Client: My target is KaiB, a bacterial circadian clock protein. Where does the binder sit on it?

Target sequence: MSGSLNDRRPLNSDSWETEDVPPSLVLRLFVTGMTPRSLRAIAQITAICKETLQGTHQLEIIDIYQHPGLASENQIIASPTLLKVSPPPTVRLVGELSDRAGVLRSLGVSERD

Starting minibinder, 65 residues: PNEIFGIERDPEGRPFYVLRDEDGNVLSRAPAKETRNSLTFTDRDEDGNILIIIRILLPPPELLQ

Predicted complex (target, then binder):
């Protein structure tokens, strides 16, 4: 009888040790139309992710006019709205993305280290 | 910098991610991957490491009629 499957592996706790493992963020940005303001908001979030966060991040852009069901399912009542889908906890930022420090604080990430 | 994100297509219809300054100068340009439901592009650092993957949801083709 082969019951030799090894389940004695220690739990991987590397995520707690040094904060050197960069988080992977999954973000959704809800906009109303691909207006210059919406395009600028996309560039702002992209720059924040590229300049201040480590790791690979995903940003999904959703136009509320083209996807009203997705906006309703996510309880989006204003635009622009940035939603952190992953990792928990879920975070919702309505309106202002120009306050870089506020955005980073809300996302729960450090600018450096 | 006050950068402006845009999507442009070549004469064959291939989509490109384009980042411009206020004066219209191209700061960055890269091909996007187009699927039925989305445009996806990958932004990288100078060493080629992936920094962010951006996906823009497109309307379903039936709604474009």
């Amino acid at each position: 009888m082969s019951g030799s499957l090894n389940d004695r592996r220690p739990l991987n706790s590397d995520s707690w040790e040094t904060e050197d493992v960069p988080p992977s963020l999954v973000l959704r940005l809800f906009v109303t139309g691909m207006t210059p303001r919406s395009l600028r908001a996309i560039a702002q979030i992209t720059a924040i992710c590229k300049e201040t966060l480590q790791g690979t991040h995903q940003l999904e852009i959703i136009d509320i006019y083209q996807h009203p069901g997705l906006a309703s399912e996510n309880q989006i009542i204003a635009s622009p709205t940035l939603l952190k889908v992953s990792p928990p906890p879920t975070v919702r930022l309505v309106g202002e993305l120009s306050d870089r420090a506020g955005v980073l604080r809300s996302l729960g990430v450090s600018e450096r280290d | 910098p006050n950068e402006i994100f845009g999507i442009e297509r070549d004469p064959e219809g291939r989509p490109f991610y384009v980042l411009r300054d206020e004066d219209g100068n191209v700061l960055s340009r890269a091909p996007a991957k187009e699927t039925r439901n989305s445009l996806t592009f990958t932004d990288r650092d100078e060493d080629g490491n992936i920094l962010i993957i951006i996906r823009i949801l497109l309307p379903p083709p039936e709604l474009l009629q």

Consultant: It lies along an exposed strand and the neighbouring helix. Every structure here, like every gain, loss or unchanged result, is a computed estimate rather than a measurement.

The binder's fifth strand pairs with the target's strand through backbone hydrogen bonds to His57, Leu59 and Ile61. Binder Phe5, Ile52 and Ile54 rest against the helix, while salt bridges link binder Asp43 to target Lys50 and binder Arg55 to target Glu60. Each trial makes replacements in the parent, the best binder so far, and is compared with it.

Client: What do Asp43Pro and Leu58Gly do together?

Consultant: Predicted affinity stays about the same. Pro43 gives up the salt bridge to target Lys50, and Gly58 only grazes target Gln66 and His67, losing the backbone hydrogen bond to the latter. The binder shifts and sheds some other packing too, so the contacts don't explain the tolerance. The parent is kept.

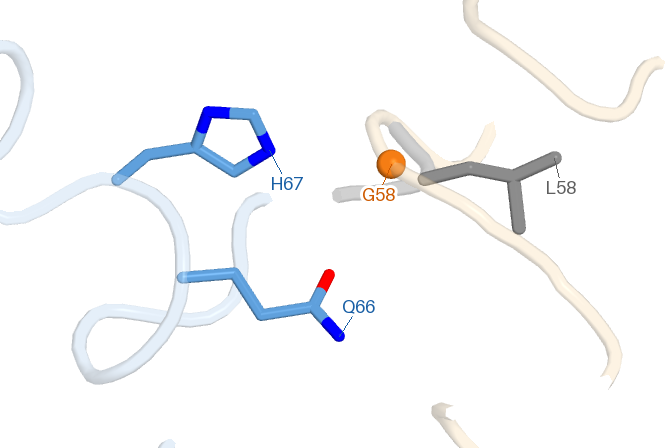
Leu58Gly beside target Gln66 and His67, with the old side chain gray, the new residue orange and target residues blue. The close-ups each come from a single predicted structure, whose polar contacts are dashed; a bond that most other predictions lack is treated as absent in the text.

Client: And Leu51Ser?

Consultant: The modelled interface holds steady, and the parent stays. Serine loses leucine's packing against target Lys50 but keeps the backbone bond to target His57, while binder Ile53 picks up target Thr18. The backbone probably matters more here than the side chain.

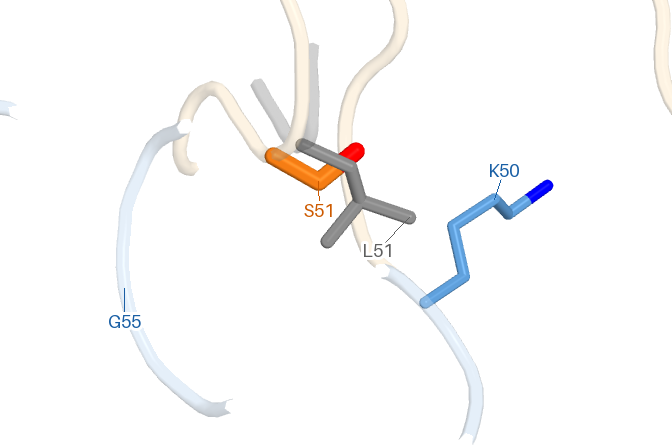
Leu51Ser with target Lys50 and Gly55.

Client: What about Ile54Phe with Arg55His?

Consultant: The modelled interface deteriorates, and the binder cannot be placed reliably. In the parent, Ile54 sits against target Thr46 and Leu59, and Arg55 pairs with target Glu60. A phenyl ring may crowd that space, and histidine is shorter than arginine and mostly uncharged, but neither replacement can be singled out.

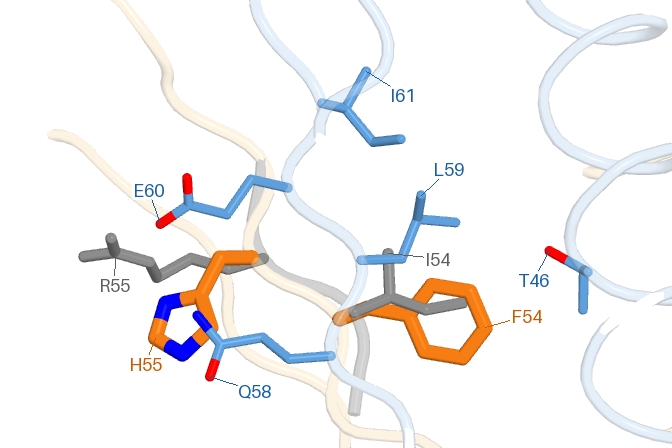
Ile54Phe and Arg55His with target Thr46, Leu59, Glu60 and Ile61.

Client: How does Arg55Leu fare alone?

Consultant: Predicted affinity falls. Leucine keeps the backbone bonds to target Leu59 and Ile61, but meets target Glu60 with a nonpolar surface in place of a salt bridge. It appears to be a poorer partner for that acidic side chain.

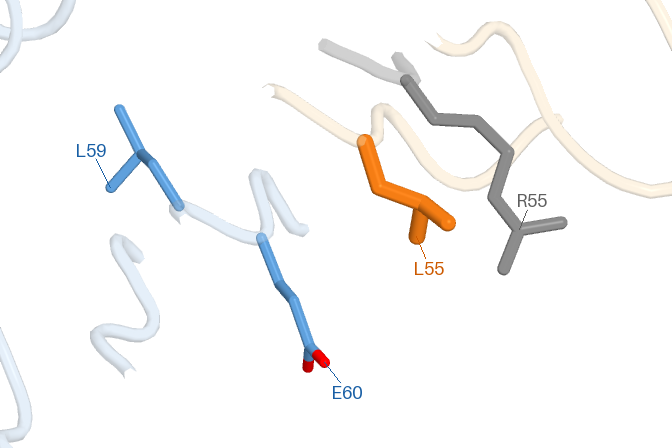
Arg55Leu beside target Leu59 and Glu60.

Client: And Arg55Lys?

Consultant: There is little change in predicted affinity. Lysine preserves the backbone bonds and the positive charge, although the salt bridge disappears and binder Ile52 loses contact with target Thr46. The bridge itself therefore seems dispensable. Arginine stays in the parent.

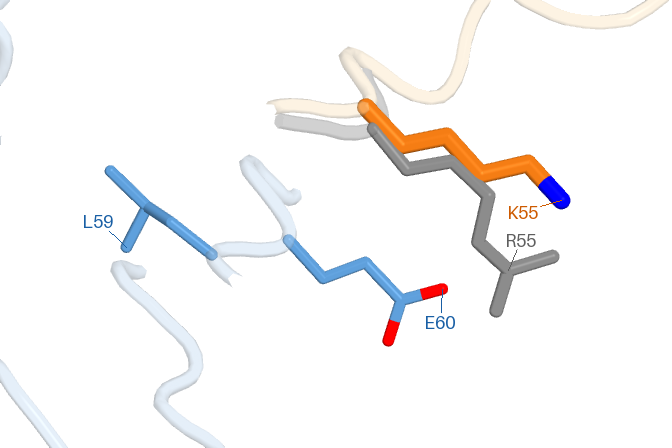
Arg55Lys beside target Leu59 and Glu60.

Client: What happens with Glu3His and Arg55Val?

Consultant: The modelled interface is about as good as the parent's, which is retained. His3, like glutamate, only brushes target Arg40 and Ala43. Val55 keeps the strand pairing and touches target Glu60, much as leucine does, so charge cannot be the whole story. Valine's branched shape favors strands and may compensate, though His3 could also contribute.

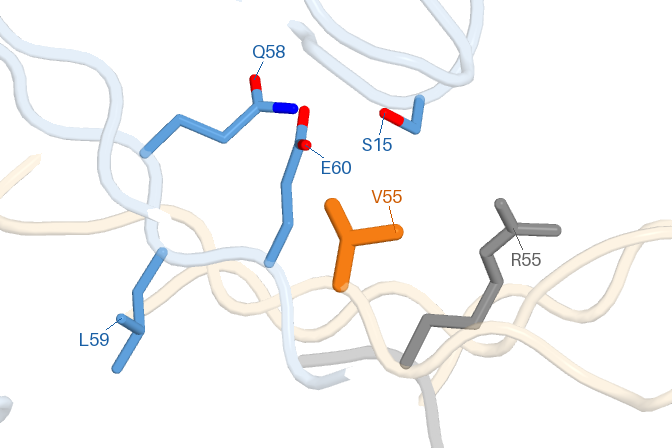
Arg55Val with target Gln58, Leu59 and Glu60.

Client: What does Leu51Lys do?

Consultant: It leaves predicted affinity roughly level and is not adopted. Lysine's long chain still lies against target Lys50, and the backbone bond to target His57 remains. A new hydrogen bond to the backbone of target Leu53 brings no clear benefit, again suggesting a permissive position.

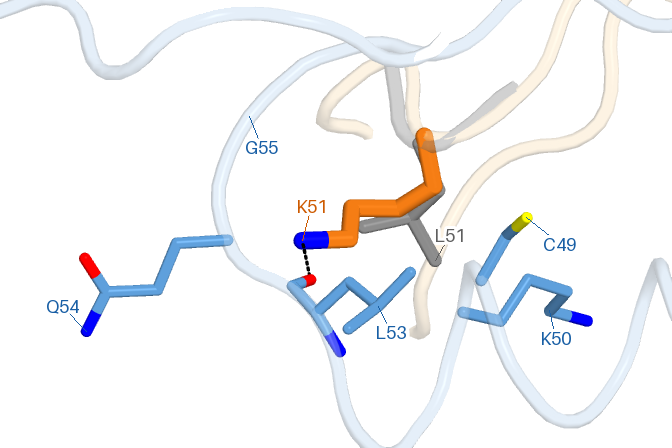
Leu51Lys with target Cys49, Lys50 and Leu53.

Client: How about Glu3Arg with Ile54Pro?

Consultant: Predicted affinity falls sharply, and no dependable binding arrangement emerges. Proline lacks a backbone amide hydrogen and could distort the middle of the pairing strand, where Ile54 meets target Thr46 and Leu59. Arg3 might also repel target Arg40, and this trial cannot separate the two.

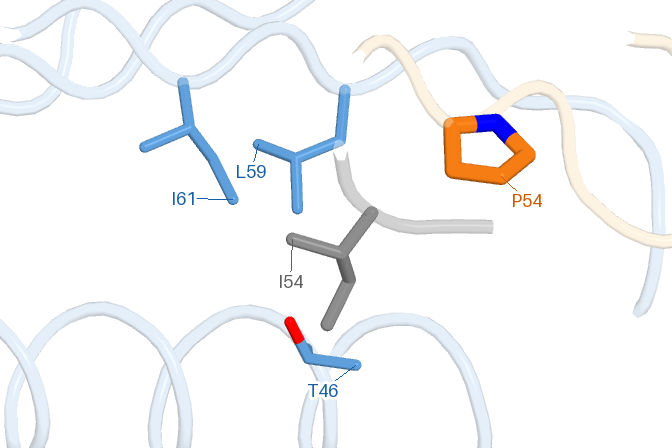
Ile54Pro with target Thr46, Leu59 and Ile61.

Client: And Ile50Met with Arg55His?

Consultant: With this pair the modelled interface deteriorates, leaving the binder's position uncertain. The parent's Ile50 only skims target Thr56, whereas Arg55 is central to the paired strand. Histidine now appears in two unfavorable pairs, which casts suspicion on it without isolating it.

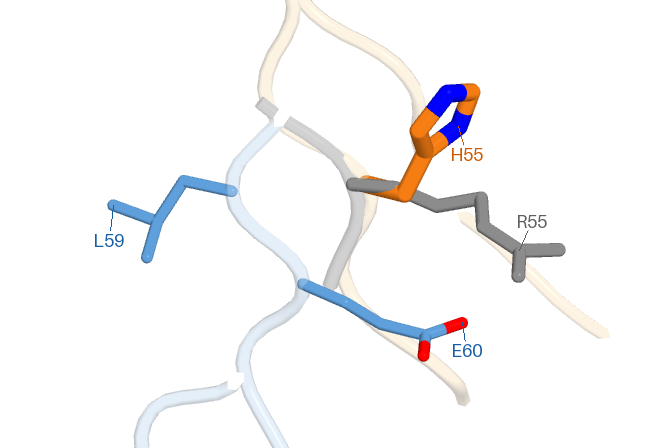
Arg55His laid onto the parent's pose, beside target Leu59 and Glu60.

Client: What if Ile50Met comes with Ile54Leu?

Consultant: Predicted affinity falls, with no trustworthy placement to inspect. Leucine is as hydrophobic as isoleucine but branches farther from the backbone, so it may fit less well against target Thr46 and Leu59. Met50, shared with the previous trial, could equally be responsible.

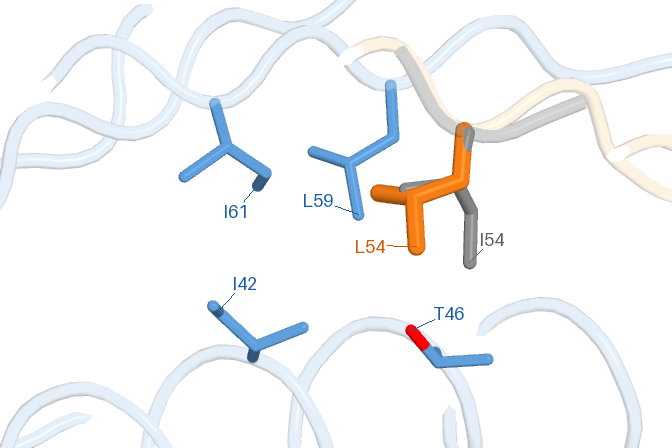
Ile54Leu among target Ile42, Thr46, Leu59 and Ile61.

Client: What comes of Tyr17Val and Ile53Phe?

Consultant: The modelled interface deteriorates. Binder position 17 has no lasting target contact before or after. Phe53 keeps its backbone bonds and reaches target Trp16 and Glu17, but the binder shifts: its Ile52 leaves target Thr46, and its Leu58 loses the bond to target His67. The ring's new contacts may come at the expense of the original fit, or removing tyrosine may unsettle the binder's sheet.

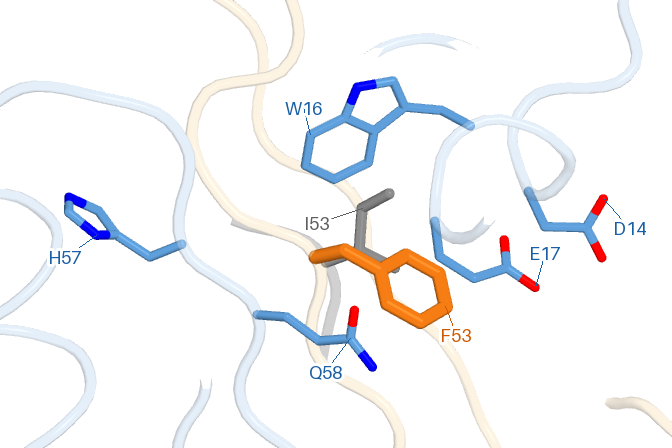
Ile53Phe near target Trp16, Glu17 and His57, with the parent laid onto the new pose.

Client: And Asp43Thr with Leu57Tyr?

Consultant: Here predicted affinity falls, and the pose is too uncertain to read. Threonine cannot reproduce aspartate's salt bridge with target Lys50, and tyrosine may be too bulky where Leu57 fits against target Glu60, Ile62 and His67. That bridge is lost without evident cost in the first trial, which tentatively points to tyrosine.

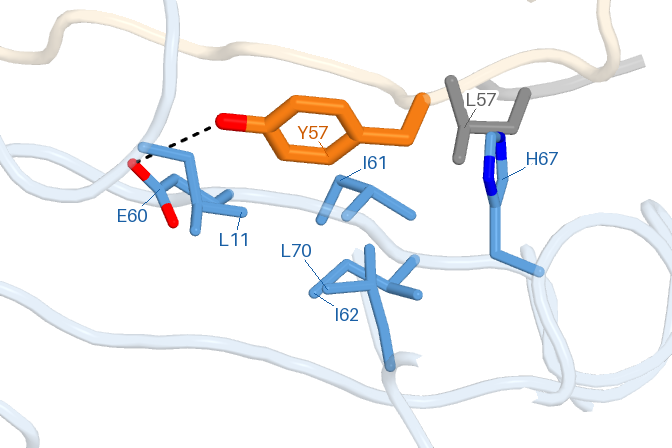
Leu57Tyr with target Glu60, Ile62 and His67.

Client: How do Asn2Ala and Ile54Thr fare?

Consultant: They make the modelled interface deteriorate. Binder position 2 has no stable contact either way. Thr54 still touches target Leu59 but loses Thr46, and in the shifted pose binder Ile52 leaves target His57. Threonine keeps the branching but is smaller and more polar, so reduced hydrophobic packing is a plausible cause.

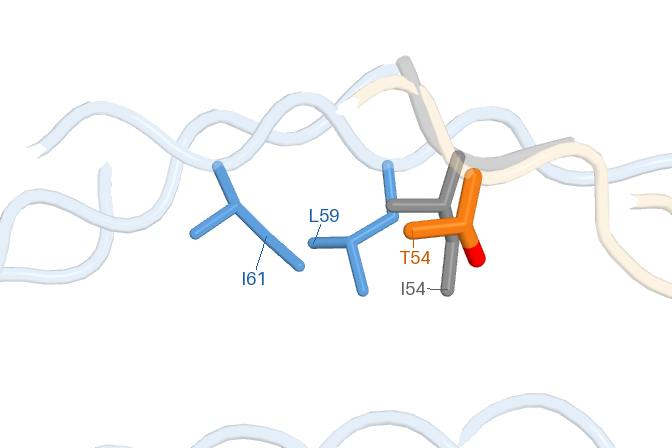
Ile54Thr near target Leu59 and Ile61, with the parent laid onto the new pose.

Client: What about Leu19Phe with Ile52Arg?

Consultant: Predicted affinity falls. Phe19 reaches target Thr46, and Arg52 hydrogen-bonds to that residue's backbone. However, arginine loses isoleucine's contact with target Cys49 and brings a positive charge close to target Lys50. The binder moves, losing its Asp43 salt bridge and the packing of its Ile54 against target Leu59. Repulsion is a reasonable suspect, though Phe19 may share the blame.

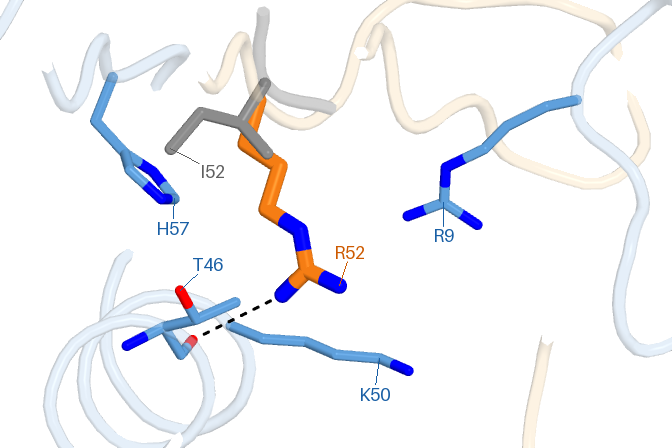
Ile52Arg near target Thr46, Lys50 and His57, with the parent laid onto the new pose.

Client: And Glu3Met with Asn37Asp?

Consultant: The modelled interface improves, and both replacements enter the parent. Where glutamate hardly reaches the helix, Met3 settles onto target Ala43 and Ala47, whose small nonpolar side chains suit a flexible hydrophobic partner. Binder Ser28 gains a hydrogen bond to target Lys50, and binder Arg55 and Leu63 gain packing against target Glu60 and Gln66, respectively. Position 37 makes no sustained contact before or after, so methionine is the likelier contributor, though it is not tested alone.

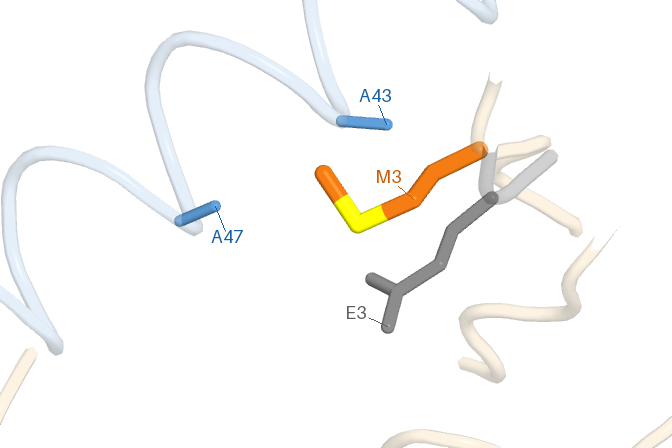
Glu3Met with target Ala43 and Ala47.

Client: What do Leu19Ile and Leu57Pro do?

Consultant: Predicted affinity rises by a large margin, and both are carried forward. Ile19 keeps leucine's contact with target Ala43 and adds Thr46. Pro57 stays against target Glu60 and His67, but gives up Ile62 and the backbone bond to Ile61. Binder Ile4 now touches target Leu39, binder Phe5 forms a backbone bond with that same residue, and binder Ile54 reaches target Ile61, while Arg55 loses its added packing.

Ile19 may seat the sheet better on the helix, and proline may usefully stiffen the strand's end. Their shares of the gain are unknown.

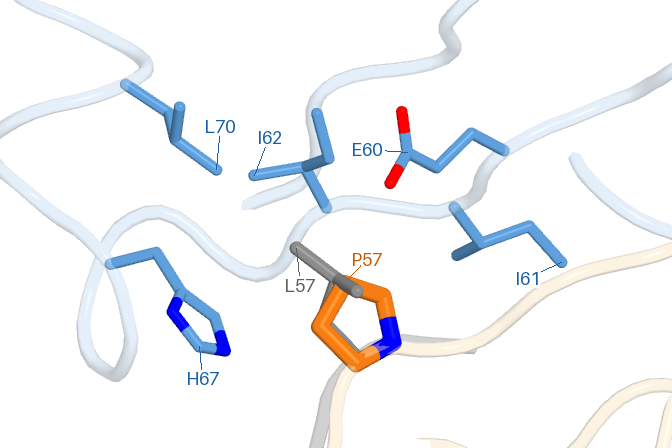
Leu57Pro with target Glu60, Ile61, Ile62 and His67.

Client: And Pro1Ser?

Consultant: Predicted affinity rises, so serine is kept. Neither residue makes a persistent contact with the target, and the contacts leave this gain unexplained.

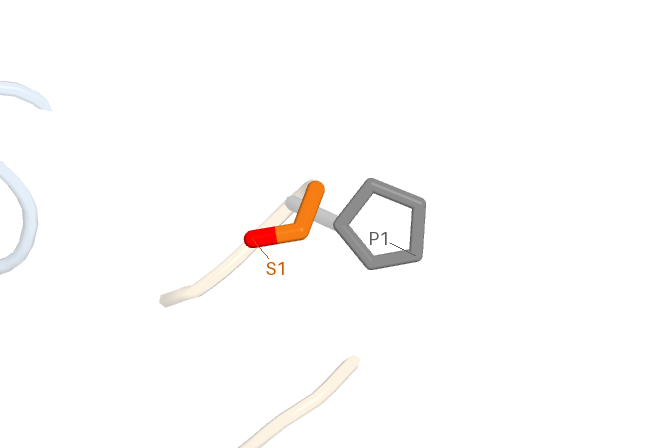
Pro1Ser, with no target residue close enough to be drawn.

Client: Which design is best overall?

Consultant: The one carrying Pro1Ser, Glu3Met, Leu19Ile, Asn37Asp and Leu57Pro. Its modelled interface improves greatly on the starting one and is predicted with confidence.

Final sequence: SNMIFGIERDPEGRPFYVIRDEDGNVLSRAPAKETRDSLTFTDRDEDGNILIIIRIPLPPPELLQ

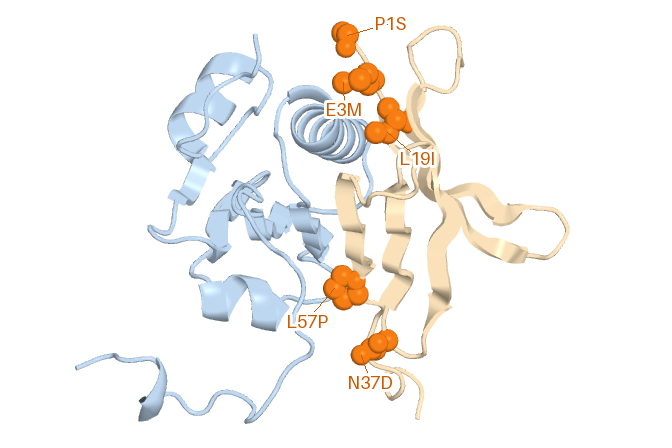
The final complex, with the target pale blue, the binder pale orange and side chains that differ from the start as orange spheres.

Client: So what does KaiB want from a binder?

Consultant: The predictions favor a paired strand with hydrophobic cover over the adjacent helix. Binder positions 53 and 55 supply backbone bonds to target His57, Leu59 and Ile61. Binder Ile52, Ile54 and Ile56 provide branched nonpolar packing, from target Cys49 and Thr46 across to Ile61. Binder Met3, Ile4, Phe5, Tyr17 and Ile19 cover the target helix from Leu39 to Ala47.

Around that core, binder Ser28 and Asp43 offer polar partners to target Lys50, and binder Pro57 and Leu58 engage target His67. Arginine at binder position 55 suits target Glu60, with lysine and apparently valine tolerated, while position 51 accepts varied side chains.

The predictions disfavor leucine at binder position 55. From paired replacements only, they also caution against histidine there, exchanging Ile54 (especially for proline), a positive charge at 52, methionine at 50, and aromatic rings at 53 or 57.